# Designing a minibinder against ZapA

The target is the cell division protein ZapA from Bacteroidales, or possibly one domain of it.

Target sequence: MGQNIKIKIAGVEYPLVASSPEMERMMRLAADAINQKLTAYDAKYPNKTLSDKLSFVALNEAVGRLAYQKRLADADAEAKRLQEDVESYIRNIEKDGR

Starting minibinder: DPLFFVGLSMKQWDKLYDKAESKADEDKDVQKIEFDFEVDGKIYKIKANMFKFGGKLVISFIVLN

Predicted complex (target, then binder):
């Protein structure tokens, strides 16, 4: 059961459905972040079109997501390496045990 | 610079996330923090909008200068 909400971006309201209260909160925080970035661009680049500014927001957010995905992958690989080291150490103790 | 974050290396992204996460208050679900971040010898003011979903910290960055 979804929740009917309105999300405002750049002064335009969009009727949307949020799948859960947690998703609604995420959507509202994401819209707020987009609007903060657009306000900052309006101050620095008053002659850029809204389409250009939204493209810059989308590119920055996409790069940030990809960077975070790599960060997670690196952490997982490190965790697996550490687990293998612990298991190897335990096997060596078991072999040396009397 | 509207493409500041696109210009960051993966090491710089890692440092950015590390710094934001180190400053996050574990007891807050929503928080906004500001900090200095150095890129190629130049200091930038970064605003991190942070919130927790499912026990994970989600971060959105804005460069202020």
């Amino acid at each position: 059961m979804g929740q009917n909400i309105k999300i405002k971006i750049a002064g335009v309201e969009y009727p949307l459905v949020a799948s859960s209260p947690e998703m609604e909160r995420m959507m509202r925080l994401a819209a707020d972040a987009i609007n903060q970035k657009l306000t900052a661009y309006d101050a620095k680049y008053p002659n850029k079109t809204l389409s250009d500014k939204l493209s810059f927001v989308a590119l920055n957010e996409a790069v940030g997501r990809l960077a975070y995905q790599k960060r997670l992958a690196d952490a997982d690989a490190e965790a697996k390496r550490l687990q293998e080291d612990v298991e190897s150490y335990i096997r060596n103790i078991e072999k040396d045990g009397r | 610079d509207p493409l500041f974050f696109v210009g960051l290396s993966m090491k710089q992204w890692d440092k950015l996330y590390d710094k934001a996460e180190s400053k996050a208050d574990e007891d807050k679900d929503v928080q906004k923090i500001e900090f200095d971040f150095e890129v190629d010898g130049k200091i930038y003011k970064i605003k991190a909008n942070m919130f927790k979903f499912g026990g994970k910290l989600v971060i959105s960055f804005i460069v202020l200068n």

Every structure and binding effect here is a computed prediction, presumably a reasonable guess, and none has been measured.

## Mutant 1: L3V, V30D and F61Y

Versus the starting design, the combination of L3V, V30D and F61Y is predicted to bind about equally well. It shortens a side chain in the binder's N-terminal loop, adds a charge to the first strand and adds a hydroxyl to the third. Neither sequence can be placed reliably on ZapA, so there are no contacts to compare. The starting design remains the best design so far.

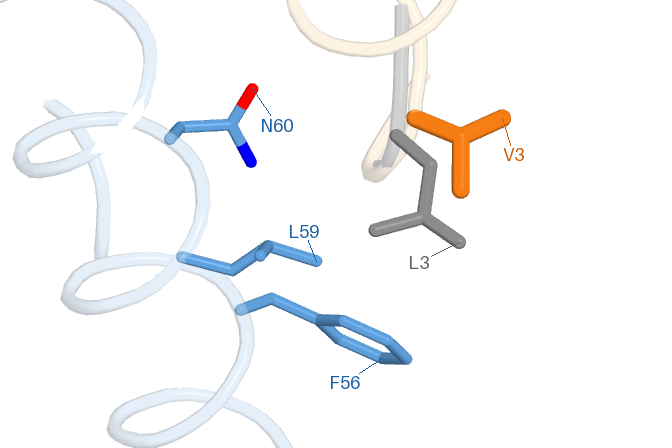
L3V near ZapA's Phe56, Leu59 and Asn60, with the old side chain in gray, the new one in orange and target residues in blue. Here and below, any dashes link polar atoms that lie close in one sampled model; a bond that most other predictions lack is treated as absent in the text.

## Mutant 2: P2V, M10Q and D18N

Carrying P2V, M10Q and D18N, the binder is essentially unchanged in predicted binding. Contacts do emerge, though. Val2 rests against ZapA's Tyr41, Tyr45 and Phe56, with backbone hydrogen bonds to Tyr45 and Asn60. In the binder's helix, Gln10 hydrogen-bonds to the backbone of the target's Ala67 and touches Lys70, while Asn18 hydrogen-bonds to Arg71. Why this brings no gain is unclear, and the mutations are dropped.

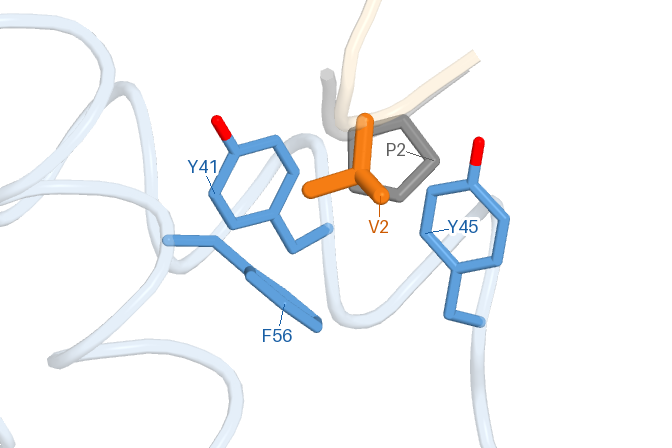
P2V with the target's Tyr41, Tyr45 and Phe56.

## Mutant 3: Y17S

Taken alone, the Y17S variant may well bind less tightly than the best design so far, according to the prediction. A large aromatic side chain in the binder's helix shrinks to a small polar one. The ring may offer useful surface, but with both placements uncertain, no particular contact can be blamed. Tyr17 stays.

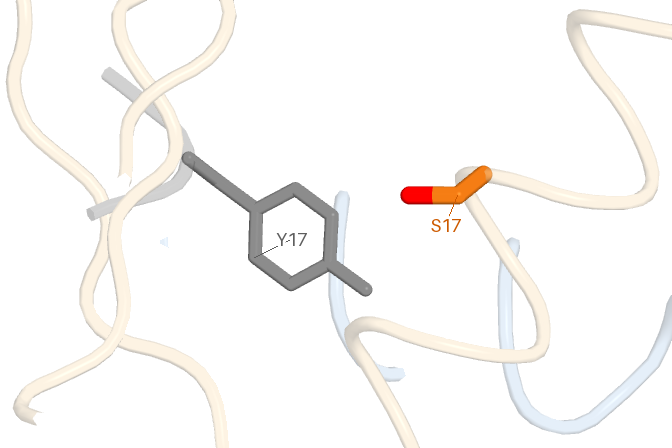
Y17S, with the old binder laid onto the new pose and no target residue close enough to draw.

## Mutant 4: P2M

Versus the best design so far, P2M is expected to bind about as well. The flexible methionine settles among ZapA's Tyr41, Tyr45, Lys48 and Phe56, and its backbone hydrogen-bonds to Asn60. An aromatic patch is a natural home for a nonpolar side chain, yet no advantage follows, and proline is retained.

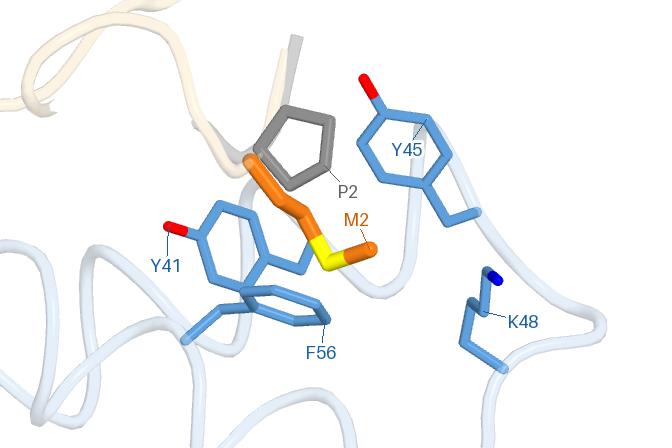
P2M beside ZapA's Tyr41, Tyr45, Lys48 and Phe56.

## Mutant 5: P2E

With P2E, the binder's predicted binding is about unchanged. The same loop position now carries a negative charge, and the complex is as poorly defined as it is for the starting design. The tie therefore says little about whether ZapA tolerates a charge here. The mutation is set aside.

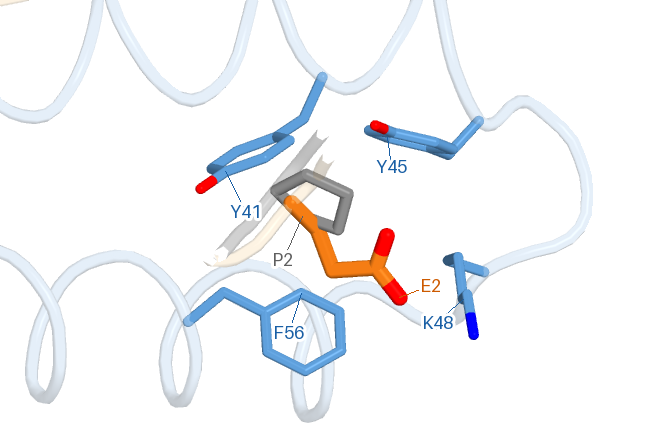
P2E and the target residues Tyr41, Tyr45, Lys48 and Phe56.

## Mutant 6: P2F

On its own, P2F may well leave binding about as tight as in the best design so far, the prediction suggests. Phe2 nestles against ZapA's Tyr41, Tyr45 and Phe56, again with a backbone hydrogen bond to Asn60. Valine, methionine and phenylalanine all find this patch without improving the design, which hints that the limitation lies elsewhere. Pro2 stays.

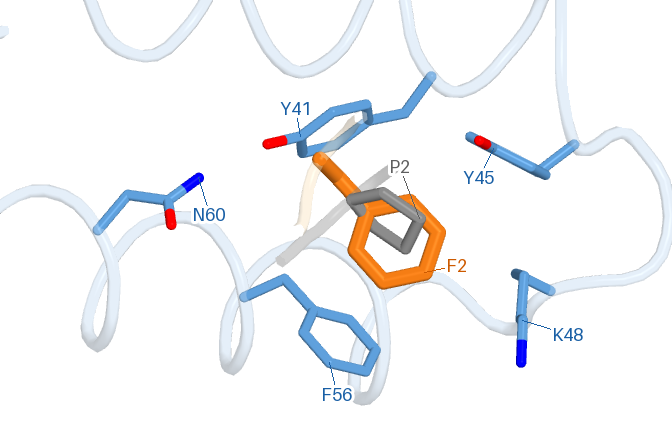
P2F with ZapA's Tyr41, Tyr45, Lys48, Phe56 and Asn60.

## Mutant 7: L64F

Compared with the best design so far, L64F is predicted to bind equally well. It swaps an aliphatic side chain for an aromatic one in the binder's C-terminal tail. The binder's position on the target remains uncertain, so the ring has no identifiable partner and is not adopted.

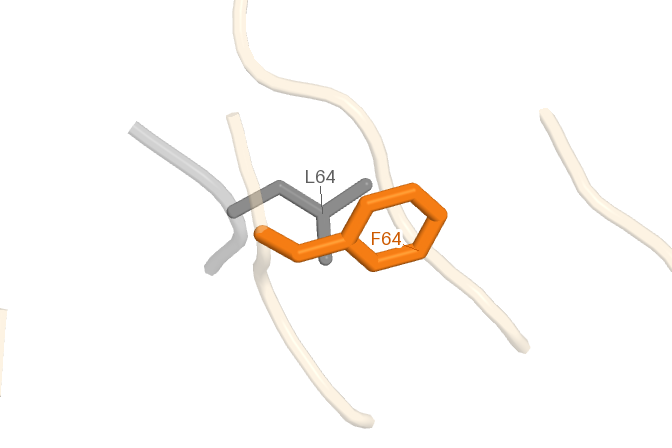
L64F, with no target residue near enough to be shown.

## Mutant 8: V6A

Carrying V6A, the binder is greatly improved in predicted binding. Where the valine version has no dependable placement, Ala6 tucks against ZapA's Leu59, Asn60 and Val63, and its backbone hydrogen-bonds to Asn60.

A likely reading is that the binder's N-terminal loop needs to lie very close to this target helix. A branched valine may hold it away, whereas a methyl group supplies nonpolar contact and still lets the backbone approach. The V6A mutant becomes the best design so far.

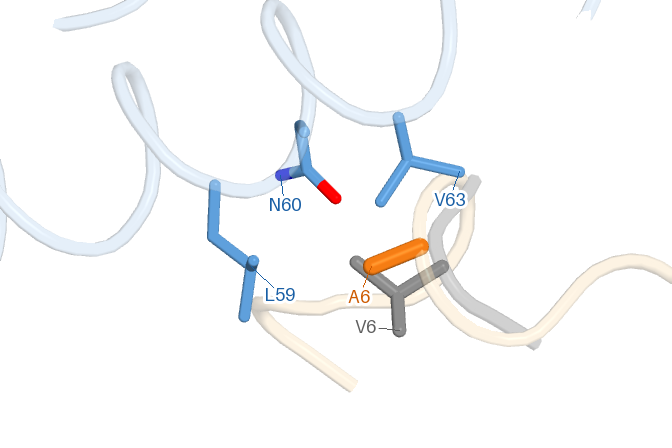
V6A beside the target's Leu59, Asn60 and Val63.

## Mutant 9: A6S

Taken alone, the A6S variant is expected to bind far less tightly than the best design so far. Alanine's fit against ZapA's Leu59, Asn60 and Val63 gives way to an unresolved complex. Serine adds only a hydroxyl, but burying that group beside leucine and valine probably costs favorable interactions with water. Together with the valine result, this suggests that position 6 needs to be both small and nonpolar. Ala6 is kept.

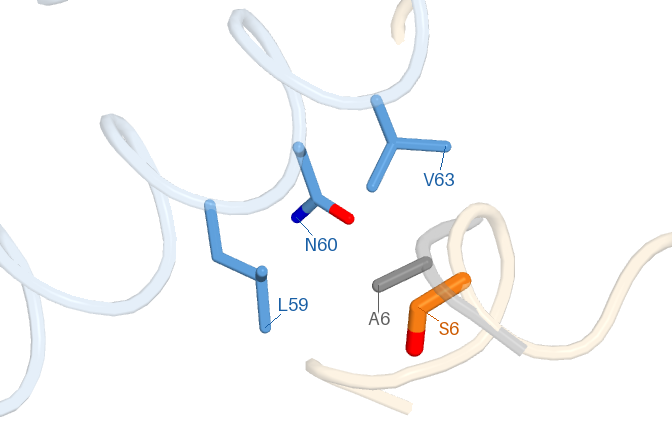
A6S with ZapA's Leu59, Asn60 and Val63.

## Mutant 10: Y17K

Versus the best design so far, Y17K is predicted to bind much worse. The binder's Tyr17 lies against the target's Tyr68 and Arg71 and hydrogen-bonds to the backbone of Gly64. With lysine, the binder no longer docks convincingly. Lysine would bring a positive charge toward Arg71, but serine also sets the design back here, so the missing aromatic ring is the likelier common cause. Tyrosine remains.

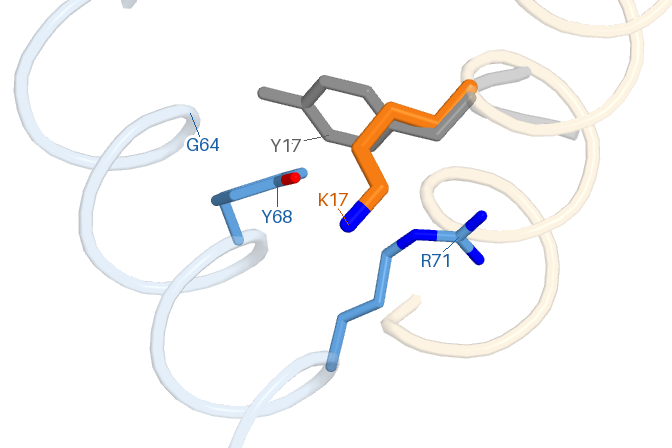
Y17K, with the variant laid onto the earlier design's pose beside ZapA's Gly64, Tyr68 and Arg71.

## Mutant 11: S60D

Carrying S60D, the binder is improved in predicted binding. Ser60, on its third strand, only grazes ZapA's Ala33, Lys37 and Glu61. Aspartate forms a salt bridge with Lys37, although it also sits near the like-charged Glu61.

Elsewhere, the binder's Trp13 loses contact with the target's Val63, and Tyr17 loses its hydrogen bond to Gly64. The new charge pair apparently outweighs these costs. S60D joins V6A in the best design so far.

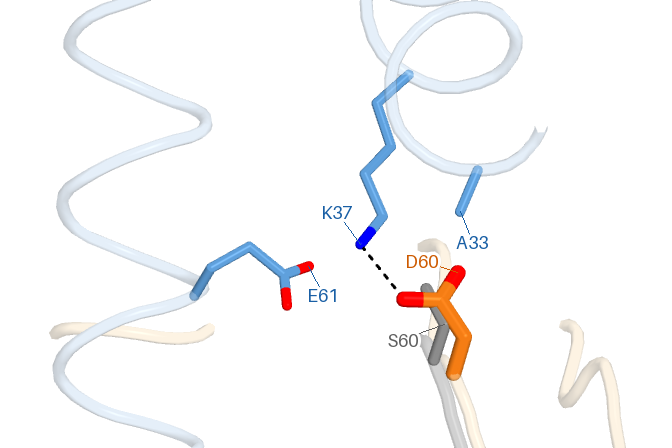
S60D among the target's Ala33, Lys37 and Glu61.

## Mutant 12: P2M

Added alone to the best design so far, P2M may well bind far less tightly, going by the prediction. Pro2 sits against ZapA's Tyr41, Tyr45 and Phe56, with backbone hydrogen bonds to Tyr41 and Asn60. Methionine keeps all of these, reaches Lys48 and Lys53, and adds a backbone hydrogen bond to Tyr45. However, the binder's Ala6 loses touch with the target's Leu59.

The longer, more flexible residue may unseat the loop. That could explain why the same mutation is neutral in the starting design, which has no well-seated loop to disturb. More contacts at one position need not make a better interface, and Pro2 stays.

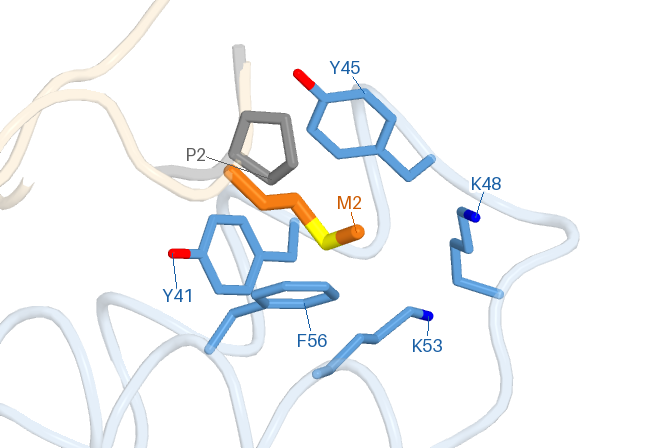
P2M with ZapA's Tyr41, Tyr45, Lys48, Lys53 and Phe56.

## Mutant 13: L3E

Relative to the best design so far, L3E is computed to bind much worse. Leu3 covers the target's hydrophobic Phe56 and Leu59, while glutamate finds no lasting partner. Its neighbors suffer too: the binder's Asp1, Pro2 and Phe5 lose backbone hydrogen bonds to ZapA's Tyr45, Tyr41 and Asn60, respectively.

A new salt bridge between the binder's Lys32 and the target's Asp32 does not compensate. Leucine seems to anchor the loop in a way that a charged residue cannot, and it is retained.

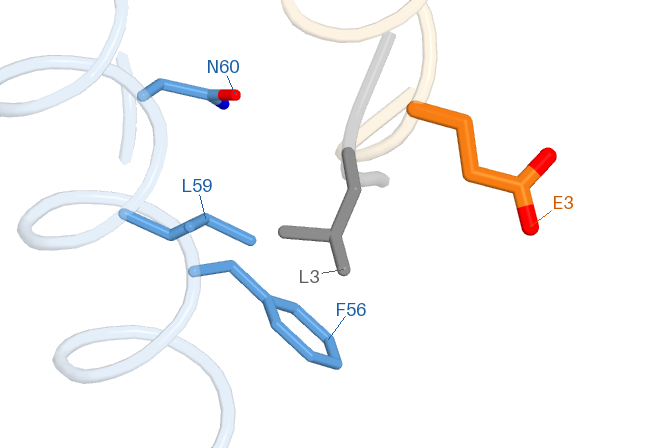
L3E near the target's Phe56, Leu59 and Asn60.

## Mutant 14: L3I

With L3I, the binder is impaired in predicted binding. Isoleucine touches ZapA's Phe56 and Leu59 just as leucine does, so the contacts do not explain the decline. Branching next to the backbone may fit a seated loop less well. Valine branches in the same way, but it appears only with other mutations in a design with no defined placement, so it cannot test the idea. Leu3 stays.

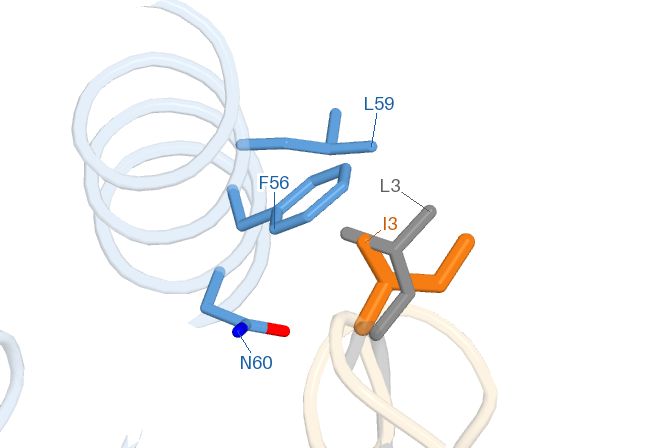
L3I with ZapA's Phe56, Leu59 and Asn60.

## Mutant 15: P2G, F53W and L64F

Taken together, P2G, F53W and L64F are expected to bind far less tightly than the best design so far. Beforehand, Pro2 occupies ZapA's aromatic patch, Phe53 on the second strand meets its Glu22 and Met26, and Leu64 just brushes its Lys44. Afterward, the binder has no reliable placement.

Glycine could loosen the loop, and tryptophan could be too bulky, but the effects of these simultaneous changes cannot be separated. None is carried forward.

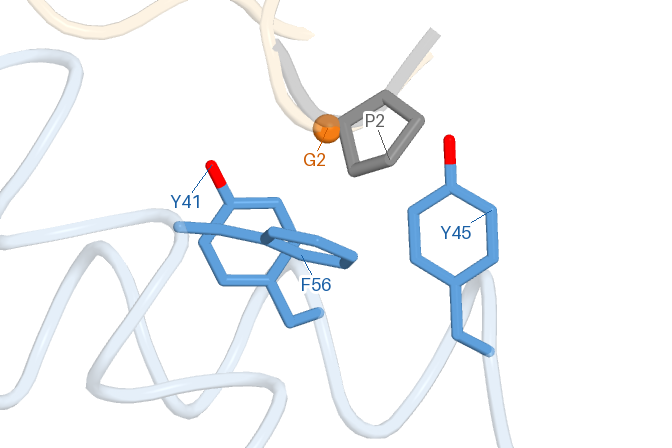
P2G beside the target's Tyr41, Tyr45 and Phe56.

## Mutant 16: V63E

Versus the best design so far, V63E is predicted to bind about equally well. The binder's Val63, at the end of the third strand, makes only glancing contact with ZapA's Lys44, and glutamate turns this into a salt bridge. The pair may be too exposed to water to gain much, unlike that of the binder's Asp60 with Lys37. Valine is kept.

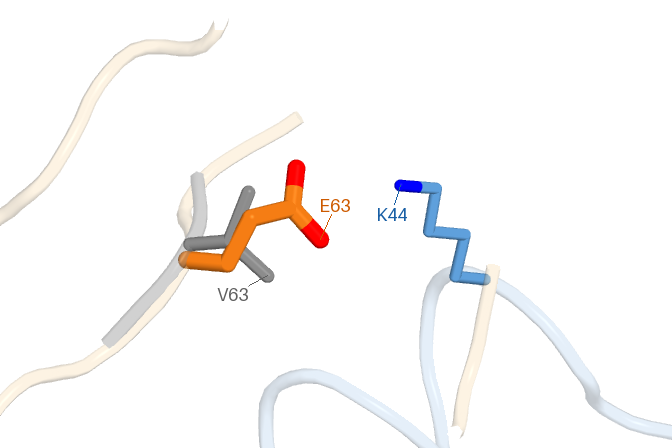
V63E and ZapA's Lys44.

## Mutant 17: G7S, M10Q and V58N

Carrying G7S, M10Q and V58N, the binder is improved in predicted binding. Position 7 in the loop and position 58 on the third strand have no persistent target contact before or after. Gln10 preserves methionine's contacts with ZapA's Ala67 and Lys70, and its amide adds a hydrogen bond to the Ala67 backbone. The binder's Asp14 also gains a backbone hydrogen bond to the target's Arg71, while coming near the like-charged Asp74.

Glutamine is a plausible contributor, but it is never tested alone, and its earlier combination is neutral. The credit belongs to the whole set, which enters the best design so far.

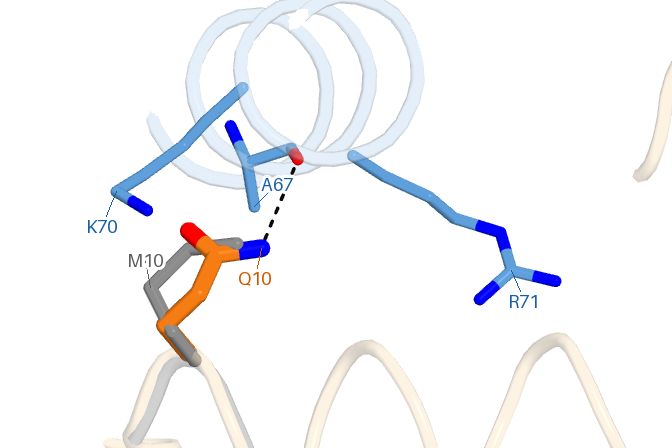
M10Q with the target's Ala67, Lys70 and Arg71.

## Mutant 18: F53K

Taken alone, the F53K variant may well bind less tightly than the best design so far, by this prediction. The binder's Phe53 spreads across ZapA's Glu22, Arg25, Met26 and Leu29, whereas lysine retains only Met26. A slender, charged chain probably covers this partly hydrophobic surface less well than a flat ring, and it forms no salt bridge with Glu22. Phe53 remains.

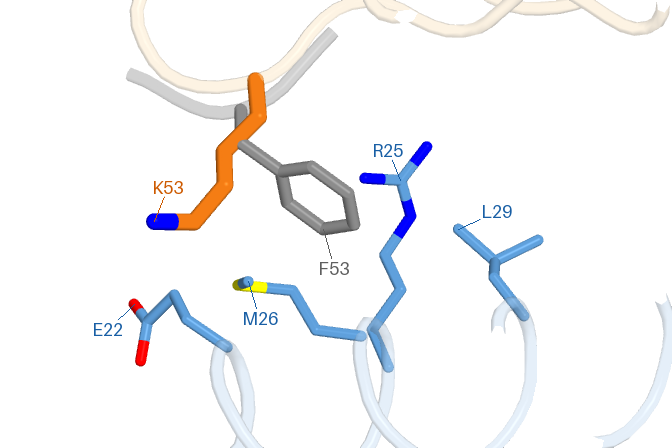
F53K beside ZapA's Glu22, Arg25, Met26 and Leu29.

## What ZapA wants from a binder

The best design overall is mutant 17, which carries V6A, G7S, M10Q, V58N and S60D. It is predicted to bind far better than the starting design, with a confidently modelled interface.

Final sequence: DPLFFASLSQKQWDKLYDKAESKADEDKDVQKIEFDFEVDGKIYKIKANMFKFGGKLNIDFIVLN

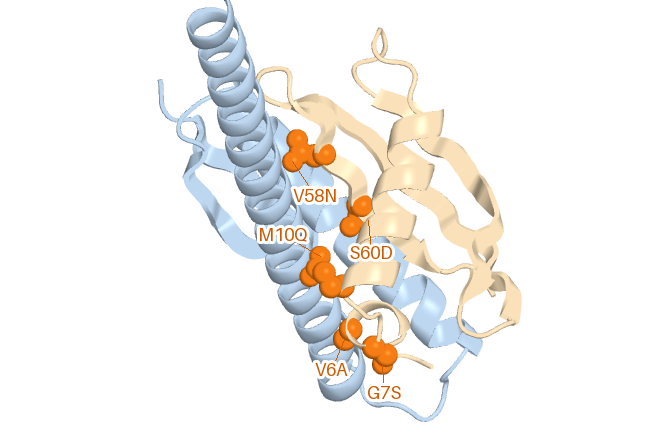
The final complex, with ZapA in pale blue, the binder in pale orange and side chains that differ from the start as orange spheres.

Above all, the predictions favor a closely fitted N-terminal loop, with backbone hydrogen bonds to ZapA's Tyr41, Tyr45 and Asn60. They favor compact proline at binder position 2 against the aromatic patch, leucine at 3 over the target's Phe56 and Leu59, and small, nonpolar alanine at 6 against Leu59, Asn60 and Val63.

Along the binder's helix, they favor aromatic Tyr17 against ZapA's Tyr68 and Arg71. The modelled interface also has the binder's Gln10 and Trp13 meeting the target's Ala67, and its Asp14, Asp18 and Glu21 forming salt bridges with Arg71, though their individual worth is not established. On the strands, the predictions favor phenylalanine at 53 over the target's Met26 and Leu29, and aspartate at 60 opposite Lys37.

They argue against valine or serine at binder position 6, glutamate or isoleucine at 3, methionine at 2 once the loop is seated, and giving up the rings at 17 and 53. Extra contacts and salt bridges do not reliably improve predicted binding, so preserving the loop's fit comes first.